User: A phenylalanine sits on a loop of my target, an AI2M/AI1M-like HNH endonuclease domain-containing protein from Bacillota. How does this 77-residue minibinder meet it?

Target: MIHKQKFYLKKPTLGLRLKNNKCEWCGKETNNLKVYQVKKLKDLIDEYAWHVFMKSINRKTLVVCNECFEKINNSNEE

Starting binder: SFYDIMQKKVKKFILDQAENPKAFKKNKDEIKKEGKEIIAKAAAEYGPEAAEDAKLAKLDVDEMVNDLEDQIDDMMS

Predicted starting complex, target first:
Amino acid sequence: MIHKQKFYLKKPTLGLRLKNNKCEWCGKETNNLKVYQVKKLKDLIDEYAWHVFMKSINRKTLVVCNECFEKINNSNEE
Amino acid sequence: SFYDIMQKKVKKFILDQAENPKAFKKNKDEIKKEGKEIIAKAAAEYGPEAAEDAKLAKLDVDEMVNDLEDQIDDMMS
Repeated sequence: MIHKQKFYLKKPTLGLRLKNNKCEWCGKETNNLKVYQVKKLKDLIDEYAWHVFMKSINRKTLVVCNECFEKINNSNEE
Repeated sequence: SFYDIMQKKVKKFILDQAENPKAFKKNKDEIKKEGKEIIAKAAAEYGPEAAEDAKLAKLDVDEMVNDLEDQIDDMMS
């Protein structure tokens, strides 16, 4: 059997996740969302719960409300 | 919607570029730029109400290229 190399693109896209008006971490419904991003999932050492979650959904981006975005950034500054 | 049309168009463009994985990695920044230019040209023809959808579609260009780069890296490791 000859198997062609195939690449795939994840669904839903980042744009659709932003249109969903929902924080992916705390569930708050808001149209004021930010994107938290990491460079490589495989380099994360599972230090934070949101890193474990991002690995579990295989996404380098997490769409979050302002409160969650600040919580993540404040934690990462340590 | 304009977003849906652009997402389909840039998805095809980006996947076509990945048919040559080494070239894709080498040219990833150019591929991102060209994908965003496709959206910008279409938004200019569509009109000002396309602005938010165009912004979202441009974010998808970055995500798609970055995700494909990861898949290419995994294939080559």

Advisor: The binder's helices gather around target Phe7 and Leu9, hydrogen-bond to the start of the target helix at Leu14, and pair acidic side chains with nearby lysines and arginines. All structures here come from modelling, and every effect on binding is computed from them, not measured.

User: What does the first step, Tyr3Leu + Asp73Glu, do?

Advisor: Binder Tyr3 hydrogen-bonds to target Thr13 and the Leu16 backbone, while Asp73 pairs with target Lys40. The change is predicted to be harmless but no gain, so the starting design remains the incumbent, the best so far. Leucine loses those hydrogen bonds yet still touches target Gly15 and Lys19, and glutamate keeps the salt bridge, which apparently suffices.

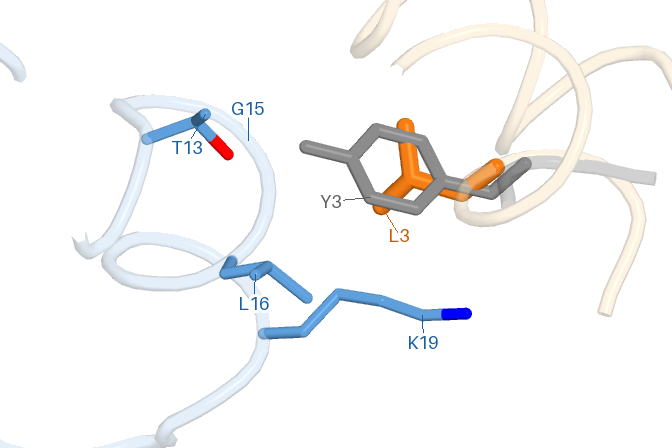
Tyr3Leu beside target Thr13, Gly15, Leu16 and Lys19, with the old side chain gray, the new orange and the target blue. Here and below, any dashes link polar atoms that lie close in one sampled model; some don't hold up in repeat predictions, and the text doesn't count them.

User: And Leu56Gln + Glu63His?

Advisor: Leu56 rests on target Leu18 and Lys19; Glu63 bonds with target Arg17, Arg59, Thr61 and the Leu14 backbone. Predicted affinity falls sharply, and no reliable pose emerges. Lost hydrophobic packing, lost charge or both could be responsible.

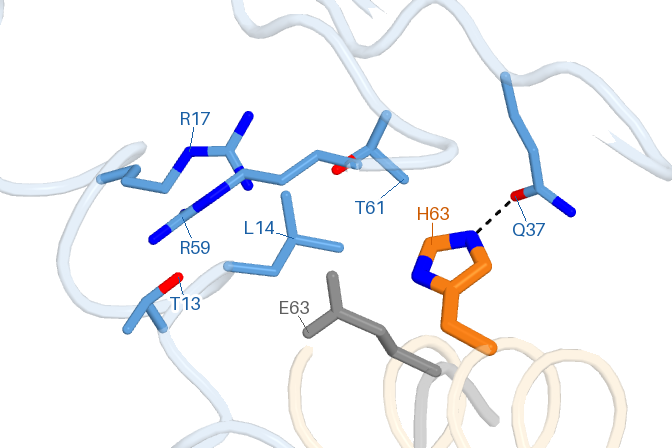
Glu63His near target Leu14, Arg17, Arg59 and Thr61.

User: What about Gln7Glu + Glu63Asp?

Advisor: Gln7 hydrogen-bonds to target Thr13, and Glu63 holds that same polar network. Predicted affinity rises, making this the incumbent. Glu7 simply touches target Thr13 and Asp63 target Leu14, without the earlier polar bonds, so the contacts don't explain the gain.

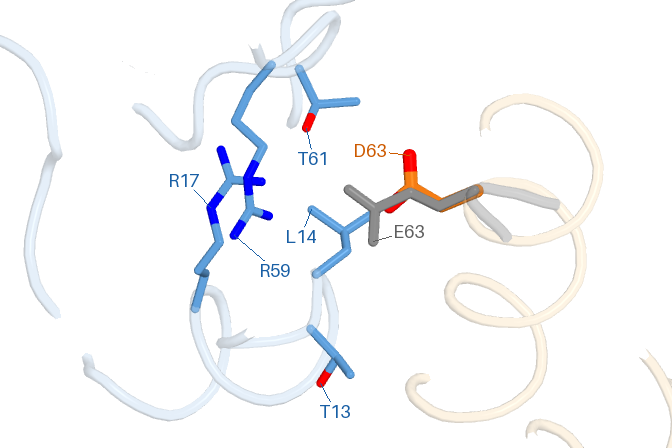
Glu63Asp with target Leu14, Arg17, Arg59 and Thr61.

User: How does Lys11Ala + Asp67Trp fare?

Advisor: Binder Lys11 lies against target Leu9, and Asp67 pairs with target Lys10. This step is predicted to be advantageous and is carried forward. Ala11 only grazes Leu9, but Trp67 covers target Tyr8, Leu9, Lys10 and Asn58 and hydrogen-bonds to the Tyr8 backbone. The broad ring plausibly outweighs the lost salt bridge, though alanine may contribute.

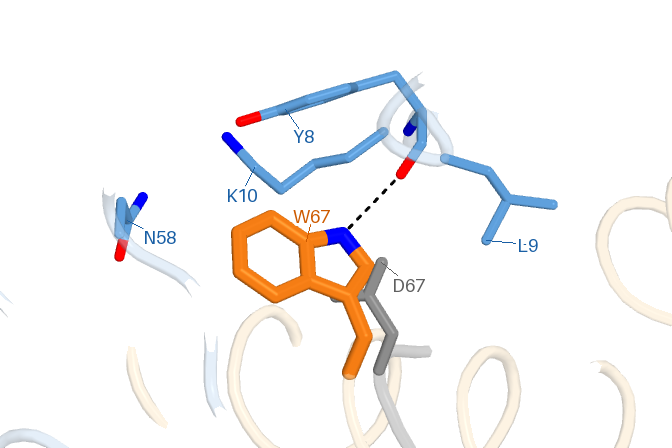
Asp67Trp with target Tyr8, Leu9, Lys10 and Asn58.

User: Gln71Asn + Ile72Val?

Advisor: Both original residues contact target Phe7. The pair is predicted to be very damaging, leaving the binder without a dependable placement. Each side chain loses a carbon and may no longer reach the ring.

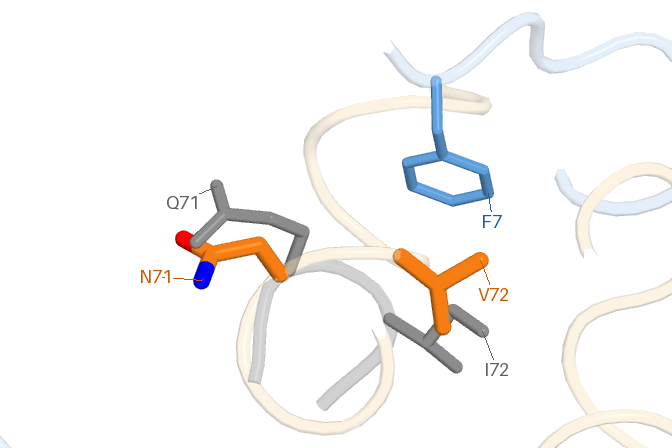
Gln71Asn + Ile72Val overlaid on the incumbent's pose by target Phe7.

User: What happens with Asp63Asn + Met75Thr?

Advisor: Asp63 touches target Leu14, and Met75 target Phe7. Predicted affinity falls steeply, and the pose becomes uncertain. Removing an acid near a basic surface might hurt, as might shortening a partner of Phe7.

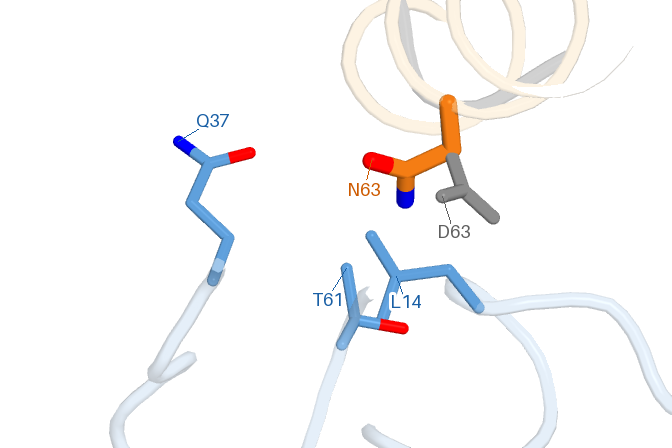
Asp63Asn overlaid on the incumbent's pose near target Leu14, Gln37 and Thr61.

User: And Asp53Glu + Met75Tyr?

Advisor: Asp53 pairs with target Lys19, while Met75 leans on target Phe7. This is predicted to be strongly harmful. Glu53 keeps the salt bridge, but Tyr75 finds no lasting contact, suggesting that a rigid ring cannot replace flexible methionine here.

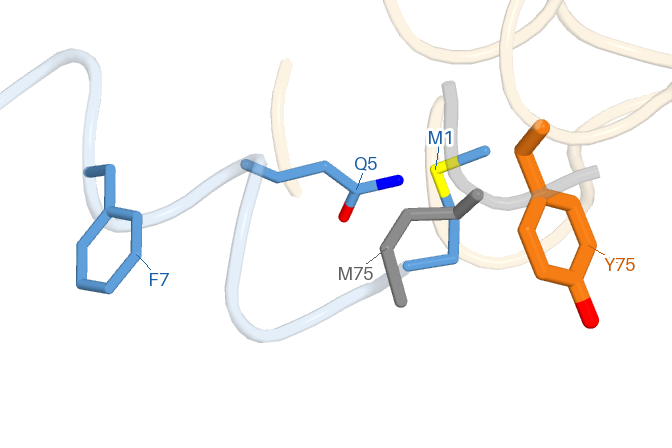
Met75Tyr with target Met1, Gln5 and Phe7.

User: What of Ala11Met + Gln71Ile?

Advisor: Ala11 skims target Leu9, and Gln71 lies on target Phe7. Predicted affinity falls a long way. The binder shifts: Met11 brushes target Thr13, Ile71 meets target Lys4, and binder Met64 and Trp67 leave Leu9. Added bulk or branching probably disturbs the fit along the loop.

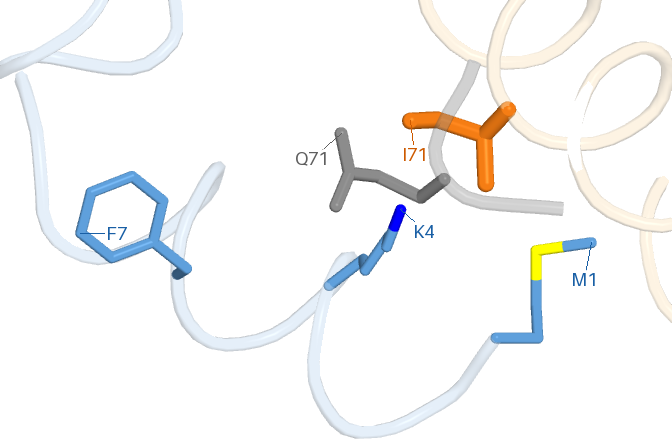
Gln71Ile with target Met1, Lys4 and Phe7.

User: Asp60Tyr + Asp73Glu?

Advisor: Asp60 hydrogen-bonds to the backbone of target Leu14 and Gly15; Asp73 pairs with target Lys40. The step is predicted to be severely damaging, with no trustworthy pose. Since Asp73Glu is tolerated in the first step, suspicion rests on Tyr60. A small carboxylate suits the exposed amides at a helix's start, and tyrosine cannot easily mimic it.

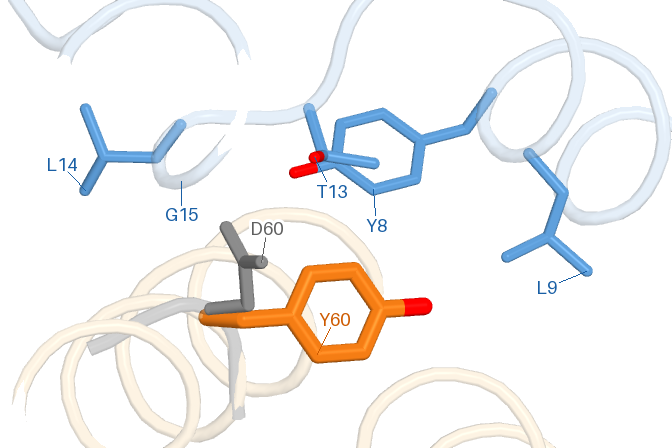
Asp60Tyr near target Thr13, Leu14 and Gly15.

User: How about Tyr3Phe + Leu15Arg?

Advisor: Tyr3 bonds to target Thr13 and Leu16, and binder Leu15 touches target Leu9. Predicted affinity falls. Phe3 keeps its packing without the hydrogen bonds, Arg15 still meets Leu9, and Trp67 stops packing against target Tyr8. Leu3 loses the same bonds harmlessly, so a charge beside hydrophobic Leu9 is the likelier cause.

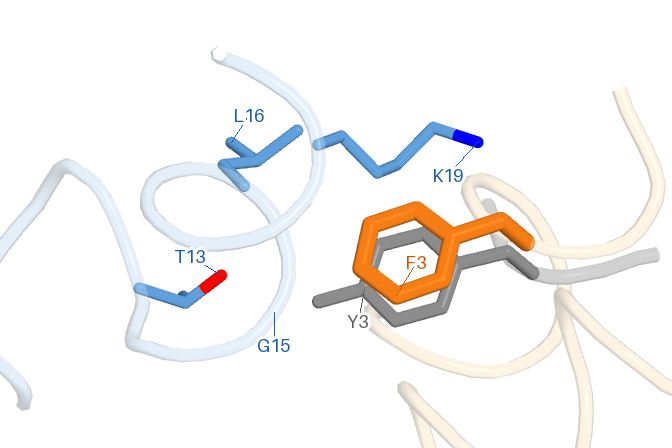
Tyr3Phe with target Thr13, Gly15, Leu16 and Lys19.

User: And Pro21Tyr + Asp63Leu?

Advisor: Pro21, on the binder's second helix, contacts target Phe7, and Asp63 target Leu14. Together the mutations are predicted to be very harmful, and no clear arrangement emerges. Tyrosine may crowd Phe7, while leucine removes a possibly useful charge.

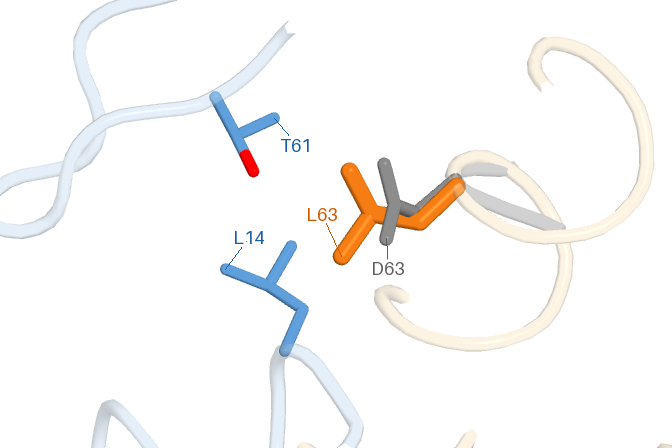
Asp63Leu overlaid on the incumbent's pose by target Leu14 and Thr61.

User: What does Ala18Ser + Leu68Met do?

Advisor: Ala18 scarcely reaches target Phe7, while Leu68 spans target Phe7 and Leu9. The pair is predicted to be tolerated, and the incumbent stays. Both replacements keep those contacts, and binder Ile14 now meets Leu9. Methionine seemingly offers an equivalent hydrophobic surface.

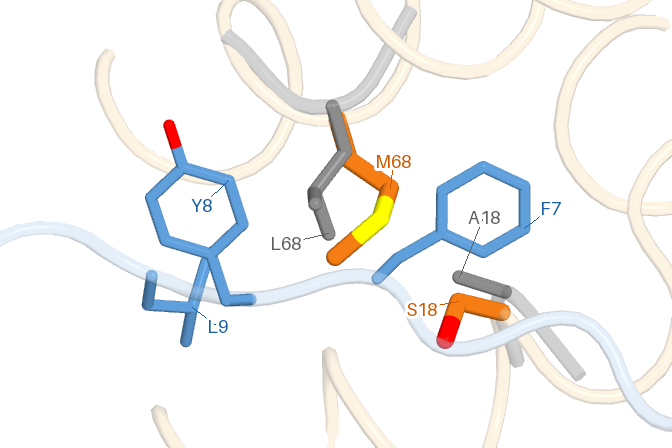
Ala18Ser + Leu68Met with target Phe7, Tyr8 and Leu9.

User: Tyr3Phe + Met64Gln?

Advisor: Tyr3 bonds to target Thr13 and Leu16, and Met64 covers target Leu9. Predicted affinity falls heavily, with the placement unresolved. The other Phe3 variant retains a pose, which hints that polar glutamine against Leu9 is the larger problem.

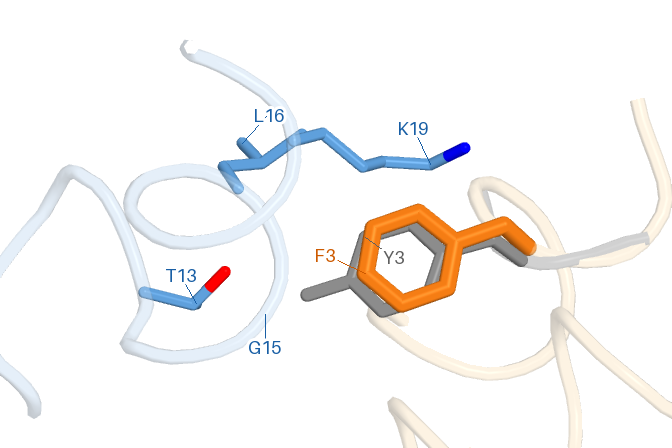
Tyr3Phe overlaid on the incumbent's pose near target Thr13, Gly15, Leu16 and Lys19.

User: What about Leu68Gln + Asp73Glu?

Advisor: Leu68 sits on target Phe7 and Leu9, and Asp73 pairs with target Lys40. This is predicted to be harmful. The salt bridge survives, but Gln68 keeps only Phe7, and Trp67 loses its packing against target Tyr8 and Leu9. As methionine is tolerated at 68, polarity is the probable cost.

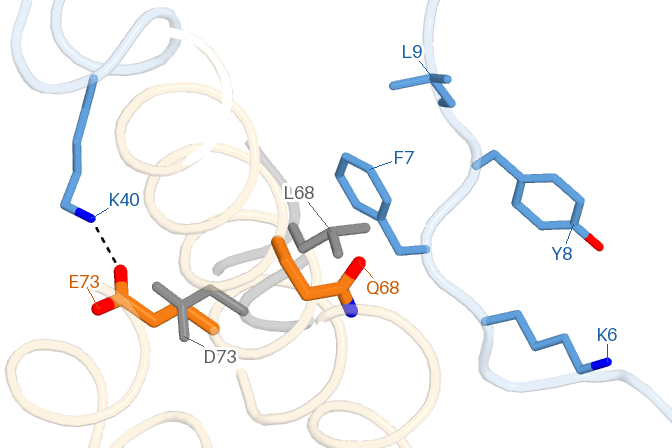
Leu68Gln + Asp73Glu with target Phe7, Tyr8, Leu9 and Lys40.

User: And Tyr3Glu + Asp60Glu?

Advisor: Both original residues bond to the target's backbone, Tyr3 at Leu16 and Asp60 at Leu14 and Gly15. There is a large fall in predicted affinity and no settled pose. Glu3 may sacrifice packing, and Glu60 may be too long to cap the helix despite keeping the charge.

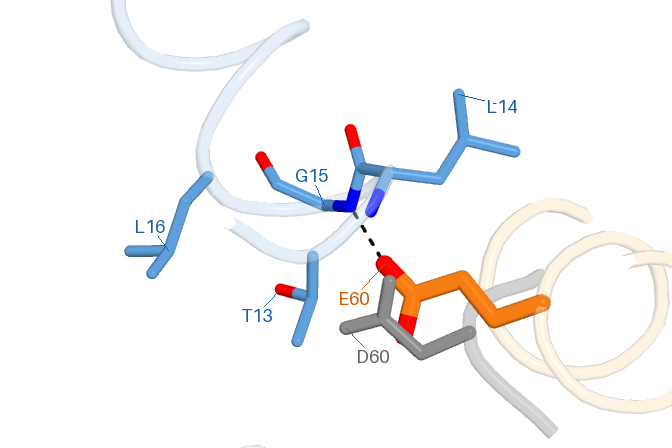
Asp60Glu near target Thr13, Leu14, Gly15 and Leu16.

User: Leu59Gln + Asp60Gly?

Advisor: Leu59 lightly brushes target Leu14 and Leu18, next to the backbone bonds of Asp60. The step is predicted to be highly damaging, without a reliable complex. Glycine has no side chain to accept those bonds and could loosen the binder's helix, though Gln59 may share the blame.

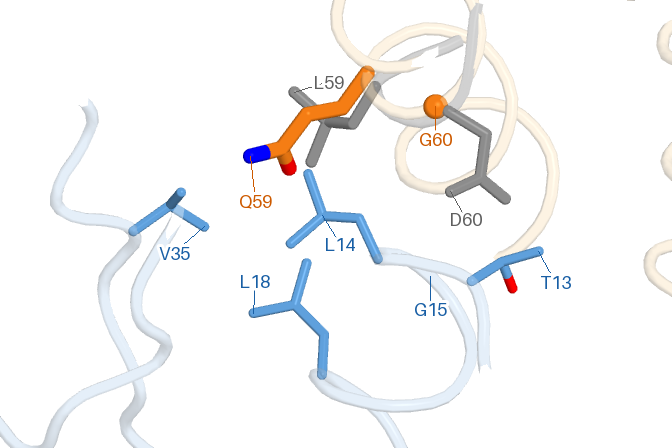
Leu59Gln + Asp60Gly overlaid on the incumbent's pose by target Leu14, Gly15 and Leu18.

User: How does Leu15Phe + Asp53Gln fare?

Advisor: Leu15 touches target Leu9, and Asp53 pairs with target Lys19. Predicted affinity falls sharply. In a shifted pose, Phe15 meets target Lys4, Gln5 and Tyr8, Gln53 has no stable partner, and binder Met64 leaves Leu9. The larger ring and the missing salt bridge could each encourage the slide.

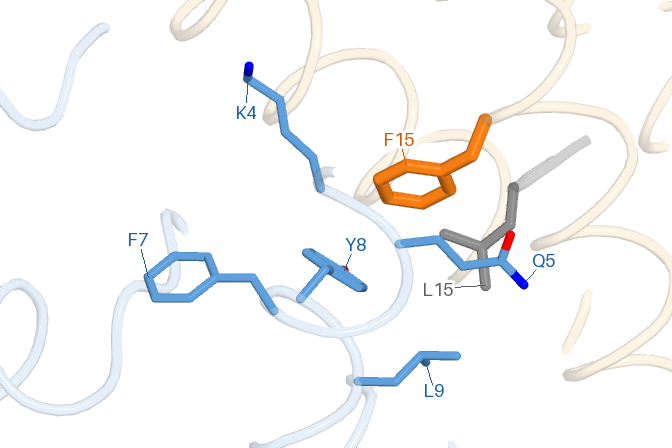
Leu15Phe with target Lys4, Gln5, Tyr8 and Leu9.

User: And Asp63Glu + Asn66Asp?

Advisor: Asp63 touches target Leu14, and the backbone of Asn66 hydrogen-bonds to target Lys60. The combination is predicted to be very harmful. Glu63 regains bonds to target Leu14, Arg17 and Thr61, while Asp66 hardly reaches Lys60. The contacts don't explain so large a loss, and extra polar bonds evidently guarantee nothing.

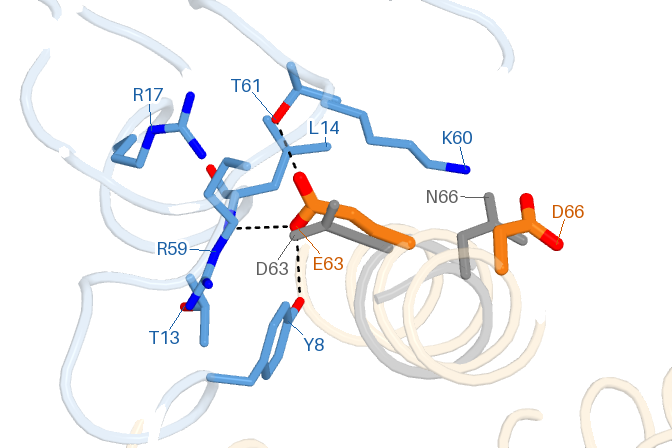
Asp63Glu + Asn66Asp with target Leu14, Arg17, Lys60 and Thr61.

User: Which design comes out best overall?

Advisor: The predictions favor the incumbent carrying Gln7Glu + Lys11Ala + Glu63Asp + Asp67Trp: SFYDIMEKKVAKFILDQAENPKAFKKNKDEIKKEGKEIIAKAAAEYGPEAAEDAKLAKLDVDDMVNWLEDQIDDMMS

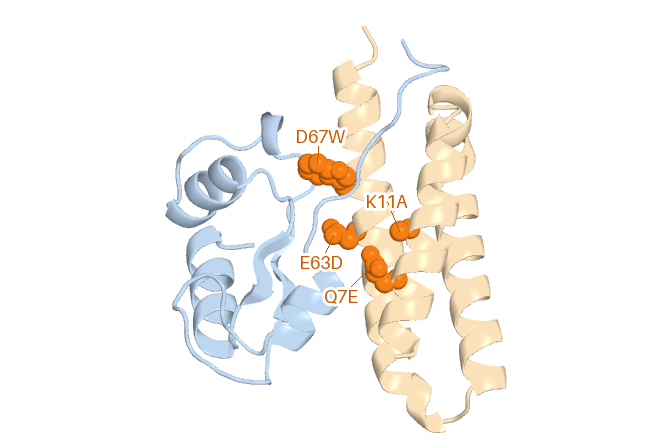
The final complex, with the target pale blue, the binder pale orange and the mutated side chains as orange spheres.

User: So what does this target want from a binder?

Advisor: The predictions favor a close, largely hydrophobic fit along the target's loop: binder Pro21, Leu68, Gln71, Ile72 and Met75 around target Phe7, and binder Leu15, Met64 and Trp67 over target Leu9. They also favor short acids at binder positions 60 and 63, by the start of the target helix, and acids at 53, 70 and 73 facing target lysines. Binder positions 3 and 68 appear to accept some other hydrophobic side chains.

Because the mutations come in pairs, these preferences are inferences. The modelled results argue against replacing Asp60, putting polar groups against Leu9, shortening the partners of Phe7, or adding large rings at binder positions 15, 21 and 75.